Q: The target is human Neuralized-like protein 4 (NEURL4), with this sequence: TLEFLENHGKNILLSNGNRTATRVASYNQGIVVINQPLVPQLLVQVRIDFLNRQWTSSLVLGVITCAPERLNFPASACALKRAAWLLRGRGVFHNGLKICEKFGPNLDTCPEGTILGLRLDSSGGLHLHVNGVDQGVAVPDVPQPCHALVDLYGQCEQVTIVNP

The starting minibinder is: SKYRVTIEVEGDPEALKWVANLIRWIAEKLGLKVEIEVKDGKLRITIEGLSEELAKELAEYLKFLAEDYGLKVEVKIEES

Here is the predicted structure of the unmutated complex.
Amino acid sequence: TLEFLENHGKNILLSNGNRTATRVASYNQGIVVINQPLVPQLLVQVRIDFLNRQWTSSLVLGVITCAPERLNFPASACALKRAAWLLRGRGVFHNGLKICEKFGPNLDTCPEGTILGLRLDSSGGLHLHVNGVDQGVAVPDVPQPCHALVDLYGQCEQVTIVNP
Amino acid sequence: SKYRVTIEVEGDPEALKWVANLIRWIAEKLGLKVEIEVKDGKLRITIEGLSEELAKELAEYLKFLAEDYGLKVEVKIEES
């Protein structure tokens, strides 16, 4: 069963059997990680439940390629300088370097109710899904094992793991 | 002015292949000129036309990337 790991950002409260993450303070310290590694047949999906539009930026979505259970998380996912492949706004980042300027929709404008999905293809390519629609390959050949990561940053105050 | 980053990496052939493919992908997506060659059993990668800030950021990125994959790495930034 997919759940958020107990090891998470300081401002996160887990609920709903650890399937819902809420950022209960500030604008950061909101990193959560899915408990199961991605495999080609697994589409991990989260729904954006609550947004606070006073902030300009919103959630960051991606994967980490190191073991997440004892990892010490920074204040925001974009500060991860190792083992992280991230989607922010329309950009793709690897270990803090923006490696693609425009991929998929702008995550900063996704409304409440949007369902965002991550999966690996058979070649190790990372795919983003938005409301069930595959946006294509964001990143080629991601090392495995890797775990899905969500940073409840800025606008994003709550997400829930949803099944296909 | 423009800057050049040169990186030389050696180690496991599978890791070298993965690194080369990734850098080609990144260079394509960022519109950067990249040259990759094998010299004396080492992979030599040269990236041209960089701002000073991007050159520093890219150099740090490539160094850590190579080290994470157990590769021996040397990185050089030059004004070109």
């Amino acid at each position: 069963t997919l759940e958020f790991l107990e090891n998470h950002g300081k401002n996160i409260l887990l609920s709903n059997g650890n399937r819902t993450a809420t950022r209960v303070a500030s604008y950061n310290q909101g990193i959560v990680v899915i408990n199961q590694p991605l495999v080609p047949q697994l589409l991990v999906q989260v729904r954006i439940d609550f947004l606070n539009r006073q902030w300009t930026s919103s959630l960051v979505l991606g994967v980490i390629t190191c073991a997440p259970e004892r990892l010490n998380f920074p204040a925001s996912a974009c500060a991860l300088k190792r083992a992280a492949w991230l989607l922010r706004g329309r950009g793709v980042f690897h270990n803090g370097l923006k490696i693609c300027e425009k991929f998929g929709p702008n995550l900063d404008t996704c409304p409440e109710g949007t369902i965002l999905g991550l999966r690996l293809d058979s070649s190790g390519g990372l795919h983003l899904h938005v409301n069930g629609v595959d946006q294509g390959v964001a990143v080629p050949d991601v090392p495995q094992p890797c775990h899905a990561l969500v940073d409840l940053y800025g606008q994003c105050e709550q997400v829930t793991i949803v099944n296909p | 002015s423009k800057y050049r980053v040169t990186i030389e990496v050696e180690g496991d052939p599978e890791a070298l292949k993965w690194v080369a493919n990734l850098i080609r992908w990144i260079a394509e997506k960022l519109g950067l000129k990249v040259e990759i060659e094998v010299k004396d059993g080492k992979l030599r990668i040269t990236i041209e036309g960089l701002s000073e800030e991007l050159a520093k950021e890219l150099a740090e990125y490539l160094k850590f990337l190579a080290e994470d994959y157990g590769l021996k790495v040397e990185v050089k930034i030059e004004e070109s």

A: Every structure and binding outcome discussed here is computed, not measured.

Q: What do the binder mutations W25F and Y61V do together?

A: Predicted affinity is far lower, so the start remains the parent. Binder W25 rests on target P140, while binder Y61 hydrogen-bonds to target H94 and lies against H94, N95 and L97. Smaller side chains plausibly give up much of this, but the variant cannot be placed reliably on the target, and neither mutation can be blamed alone.

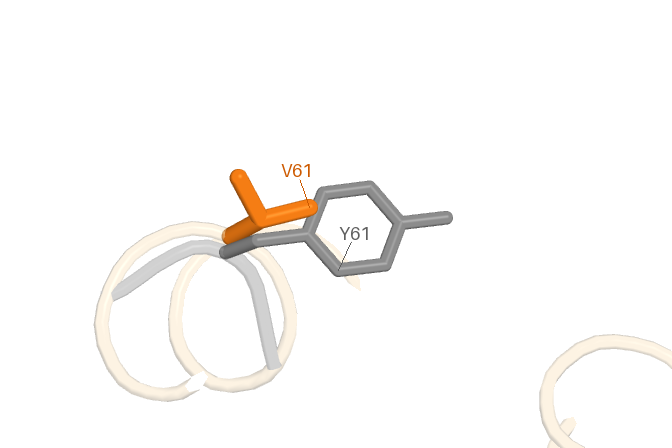
Y61V with the old binder overlaid on the new pose, old side chain gray and new orange; target residues, blue in close-ups, are too distant to appear. Throughout, dashed lines are the polar contacts of just the one model drawn; the text counts only contacts that most of the models share.

Q: What about W18Y, N21R, L58M and F64L?

A: These are expected to help, and all four enter the parent. Binder Y18 loses tryptophan's contact with target W85, but keeps the backbone hydrogen bond to target D141 and the contact with P143. Binder R21 forms a salt bridge with D141, where asparagine had no stable partner. Binder M58 meets target L97 more fully than leucine did, and binder L64 just reaches target K81. The charge pair and added hydrophobic contact are plausible contributors, though neither is isolated.

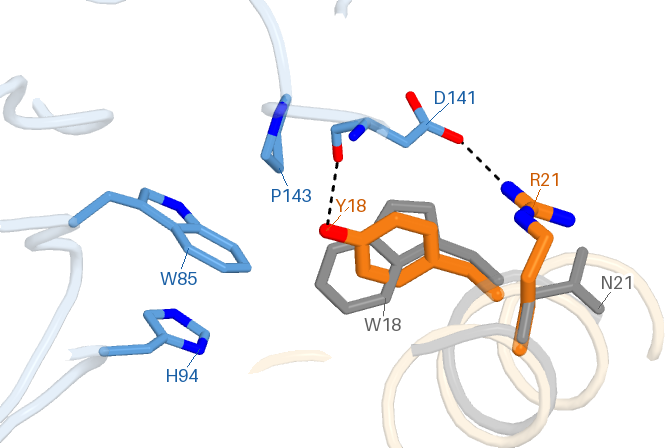
W18Y and N21R with target W85, H94, D141 and P143.

Q: How do L30M, L64E and Y69W fare?

A: Predicted affinity is lower, and the parent stays. Binder residue 30 still sits against target I99, residue 64 still grazes target K81, and W69 covers target P143 better than tyrosine did. These contacts don't explain the decline.

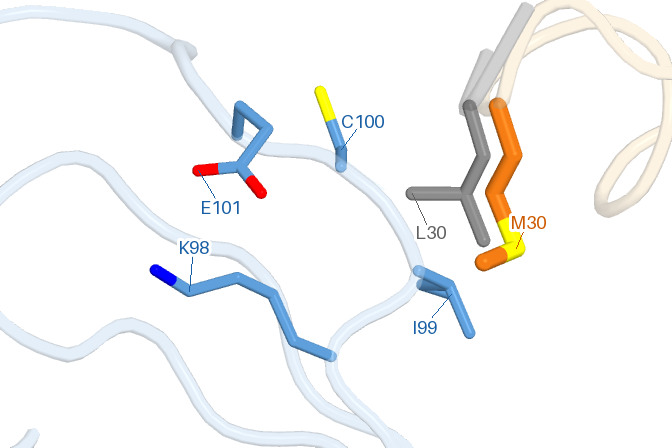
L30M with target K98, I99, C100 and E101.

Q: And L30M alone?

A: Predicted affinity is about the same, so it isn't kept. Methionine preserves the contact with target I99 and adds L97, while binder W25 picks up target W85 and binder E57 meets target L97, all without clear benefit. The previous loss therefore probably involves L64E, Y69W or the combination.

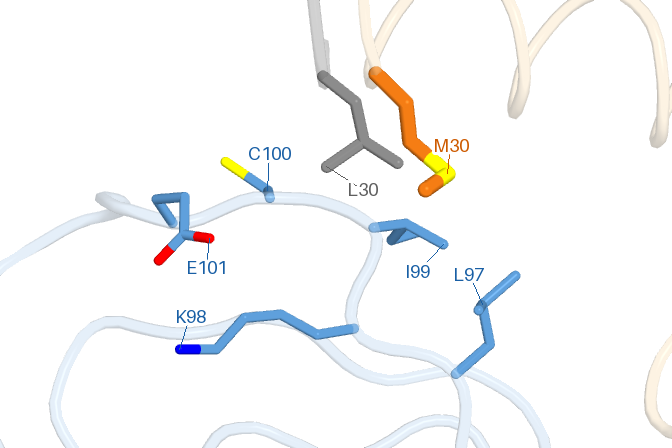
L30M with target L97, K98, I99, C100 and E101.

Q: What does I47L do?

A: It is expected to make little difference and is left out. This position is on the binder's third strand, where neither side chain keeps in touch with the target.

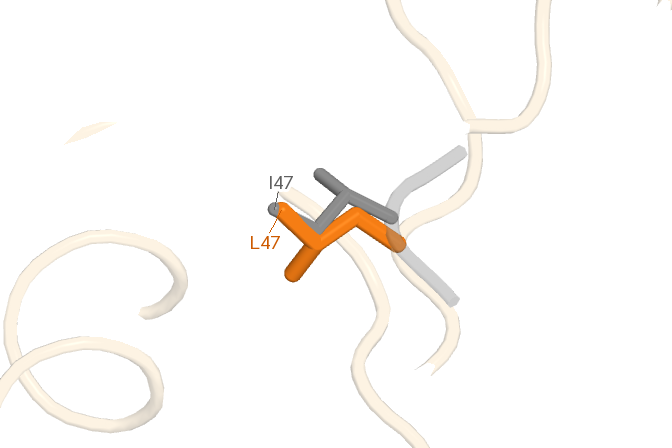
I47L, with no target residue near enough to draw.

Q: How about R21N, L30F and D68Q?

A: The set is expected to hurt badly, so the parent stands. Binder F30 still meets target I99, but two salt bridges vanish: binder R21 to target D141, and binder D68 to target R82. Binder Q68 hydrogen-bonds to target N95 instead. Losing both charge pairs is a likely cause, although the bulkier F30 could contribute.

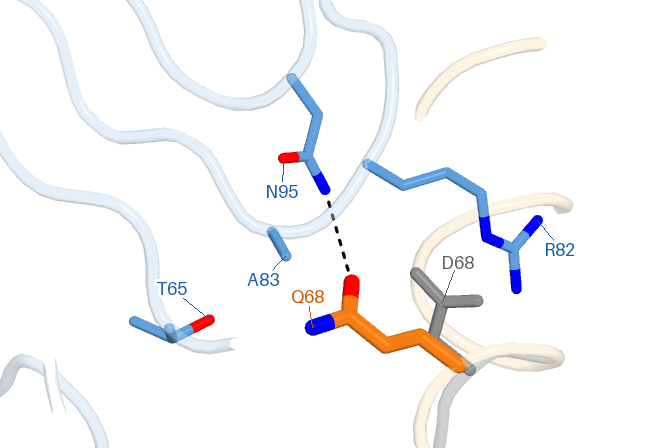
D68Q with target T65, R82, A83 and N95.

Q: What happens with L30M, L54M and D68E?

A: Predicted affinity is higher, and this variant becomes the parent. On the binder's second helix, E68 trades aspartate's salt bridge for close contact with target R82 and A83, plus hydrogen bonds to the A83 backbone and to N95. Glutamate's extra carbon plausibly provides the reach. Binder residue 30 stays against target I99, residue 54 still only brushes target L97, and binder E57 gains contact with L97. D68E is the likeliest contributor, but it isn't isolated.

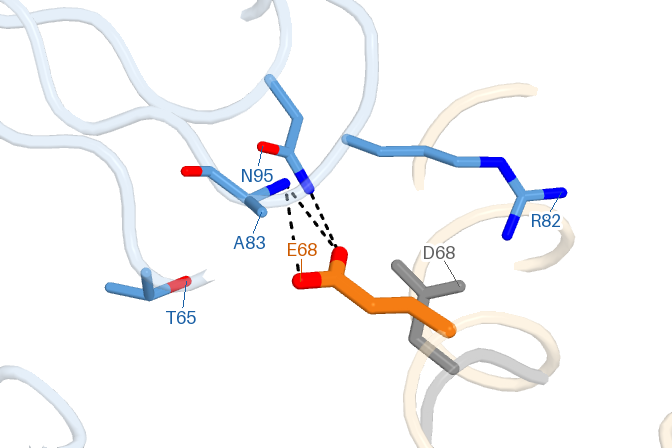
D68E with target T65, R82, A83 and N95.

Q: And L22H?

A: Predicted affinity is much lower, so leucine stays. On the binder's first helix, L22 lies against target W85. Histidine keeps that contact and adds target D141, while binder Y69 settles against target P143. Despite the added contacts, a polar ring probably suits the tryptophan surface less well than a hydrophobic leucine.

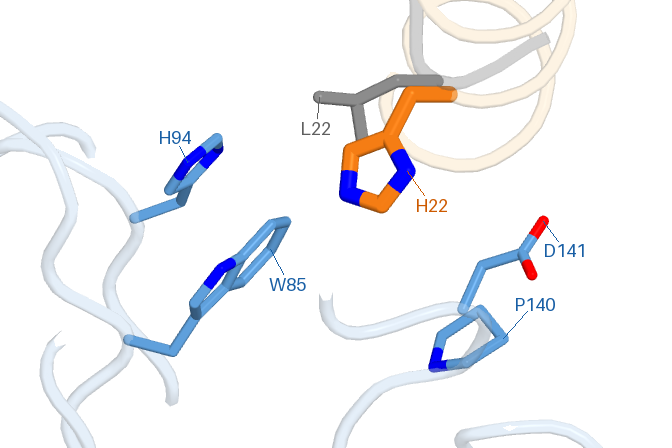
L22H with target W85, H94, P140 and D141.

Q: What does Y69W do by itself?

A: It is expected to help slightly and joins the parent. Tyrosine only skims target P143, whereas the larger tryptophan rests against it, a common pairing of aromatic ring and proline. This also casts suspicion on L64E in the earlier variant containing both, though the parent has since changed.

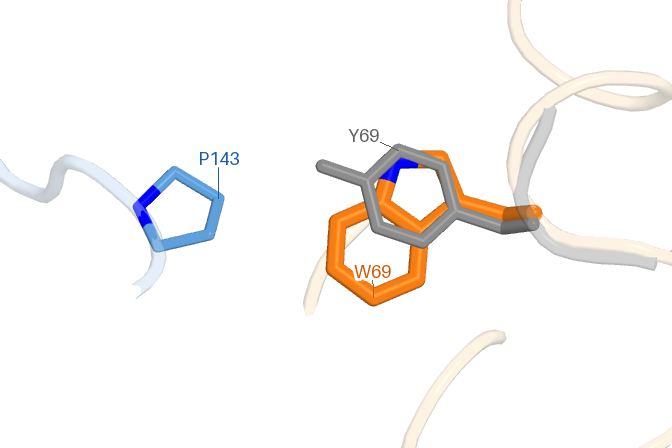
Y69W with target P143.

Q: What about K56E?

A: Predicted affinity hardly moves, and lysine is retained. Neither residue engages the target from this spot on the binder's second helix. Binder W25 loses contact with target V139 at no evident cost.

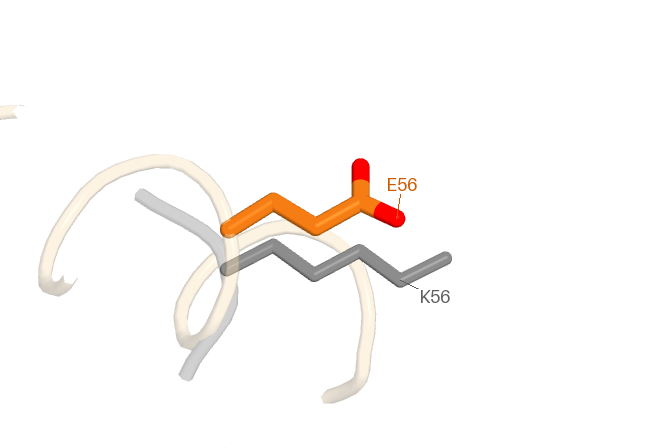
K56E, with no target residue close enough to show.

Q: How does the pair Y61S and E68D fare?

A: Predicted affinity is far lower, and both are discarded. The variant has no dependable modelled position on the target, so its contacts are unknown. Serine presumably cannot replace tyrosine's ring across target H94, N95 and L97, and aspartate may fall short of glutamate's hydrogen-bond partners. Both variants that replace binder Y61 fare very poorly, though each carries another mutation.

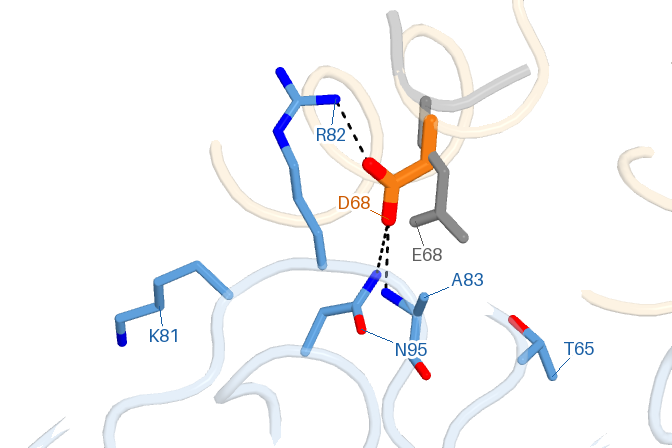
E68D with target T65, K81, R82, A83 and N95.

Q: What does the reversion M54L do?

A: No real change in affinity is predicted, so the parent keeps methionine. Either side chain only grazes target L97. Elsewhere, binder E67 gains a salt bridge to target R82, and binder W25 loses target V139. This suggests L54M added little earlier, strengthening the case for D68E.

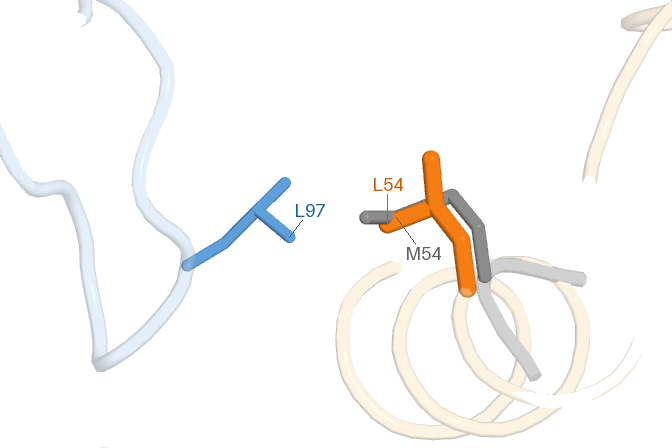
M54L with target L97.

Q: And S80K?

A: It is expected to be neutral and isn't adopted. Neither residue at the binder's tip holds on to the target. Other contacts shift without net effect: binder L64 and E67 engage target K81 and R82 respectively, while binder W25 and E68 let go of target V139 and R82.

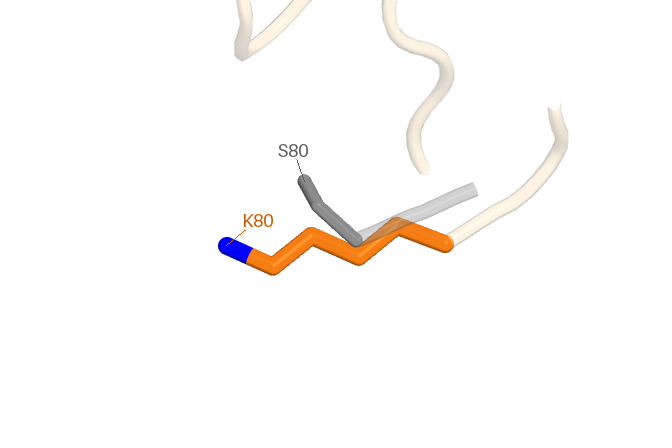
S80K, with no target residue within drawing range.

Q: What about K63E?

A: Predicted affinity is essentially unchanged, and the parent stays. Binder position 63 has no lasting target partner with either charge. Again binder E67 pairs with target R82 as binder E68 loses that contact, and binder W25 leaves target V139.

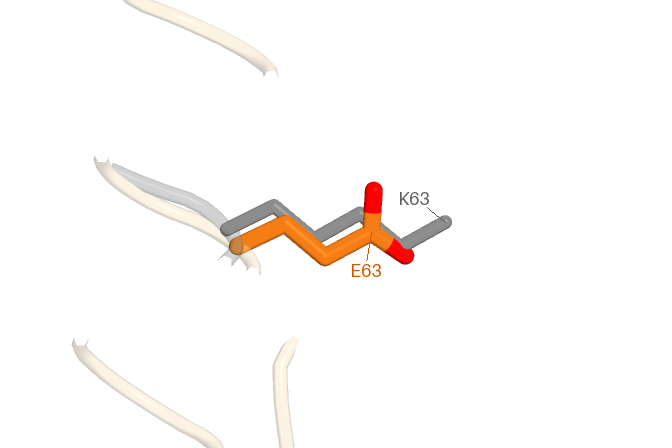
K63E, with no target residue near enough to appear.

Q: Which design comes out best overall?

A: The one carrying W18Y, N21R, L30M, L54M, L58M, F64L, D68E and Y69W. Its predicted affinity is far higher than the start's, and its interface is modelled with confidence.

Its sequence is: SKYRVTIEVEGDPEALKYVARLIRWIAEKMGLKVEIEVKDGKLRITIEGLSEEMAKEMAEYLKLLAEEWGLKVEVKIEES

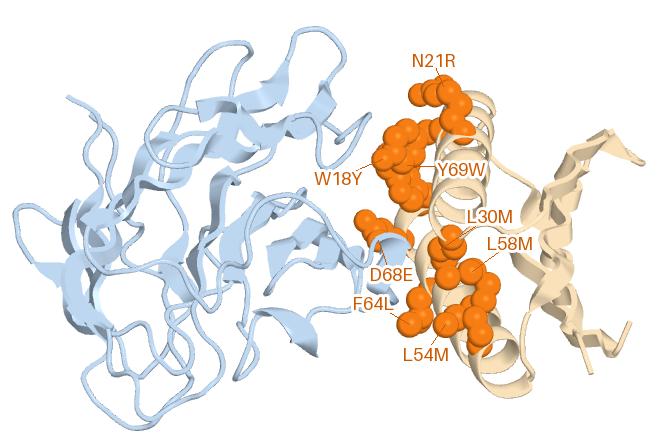
The final complex, target pale blue and binder pale orange, with side chains that differ from the start as orange spheres.

Q: What does this target want from a binder?

A: The predictions favor two helices that combine hydrophobic contact with well-placed polar groups. On the binder's first helix, that means Y18 hydrogen-bonding to the backbone of target D141, positive R21 pairing with that aspartate, and nonpolar L22 against target W85. Aromatic binder W25 spans target I99, V139 and P140, with hydrophobic binder I26 and M30 also covering I99.

On the second helix, they favor binder E57 and M58 against target L97, and a tyrosine at 61 across target H94, N95 and L97. Glutamate at binder 68 reaches target A83 and N95, and tryptophan at 69 adds a little at target P143.

They argue against histidine at binder 22 and, on evidence from combined mutations, against shrinking Y61, neutralizing positions 21 and 68 together, and possibly glutamate at 64. The mutations away from the interface bring no predicted gain, and extra contacts alone do not ensure one.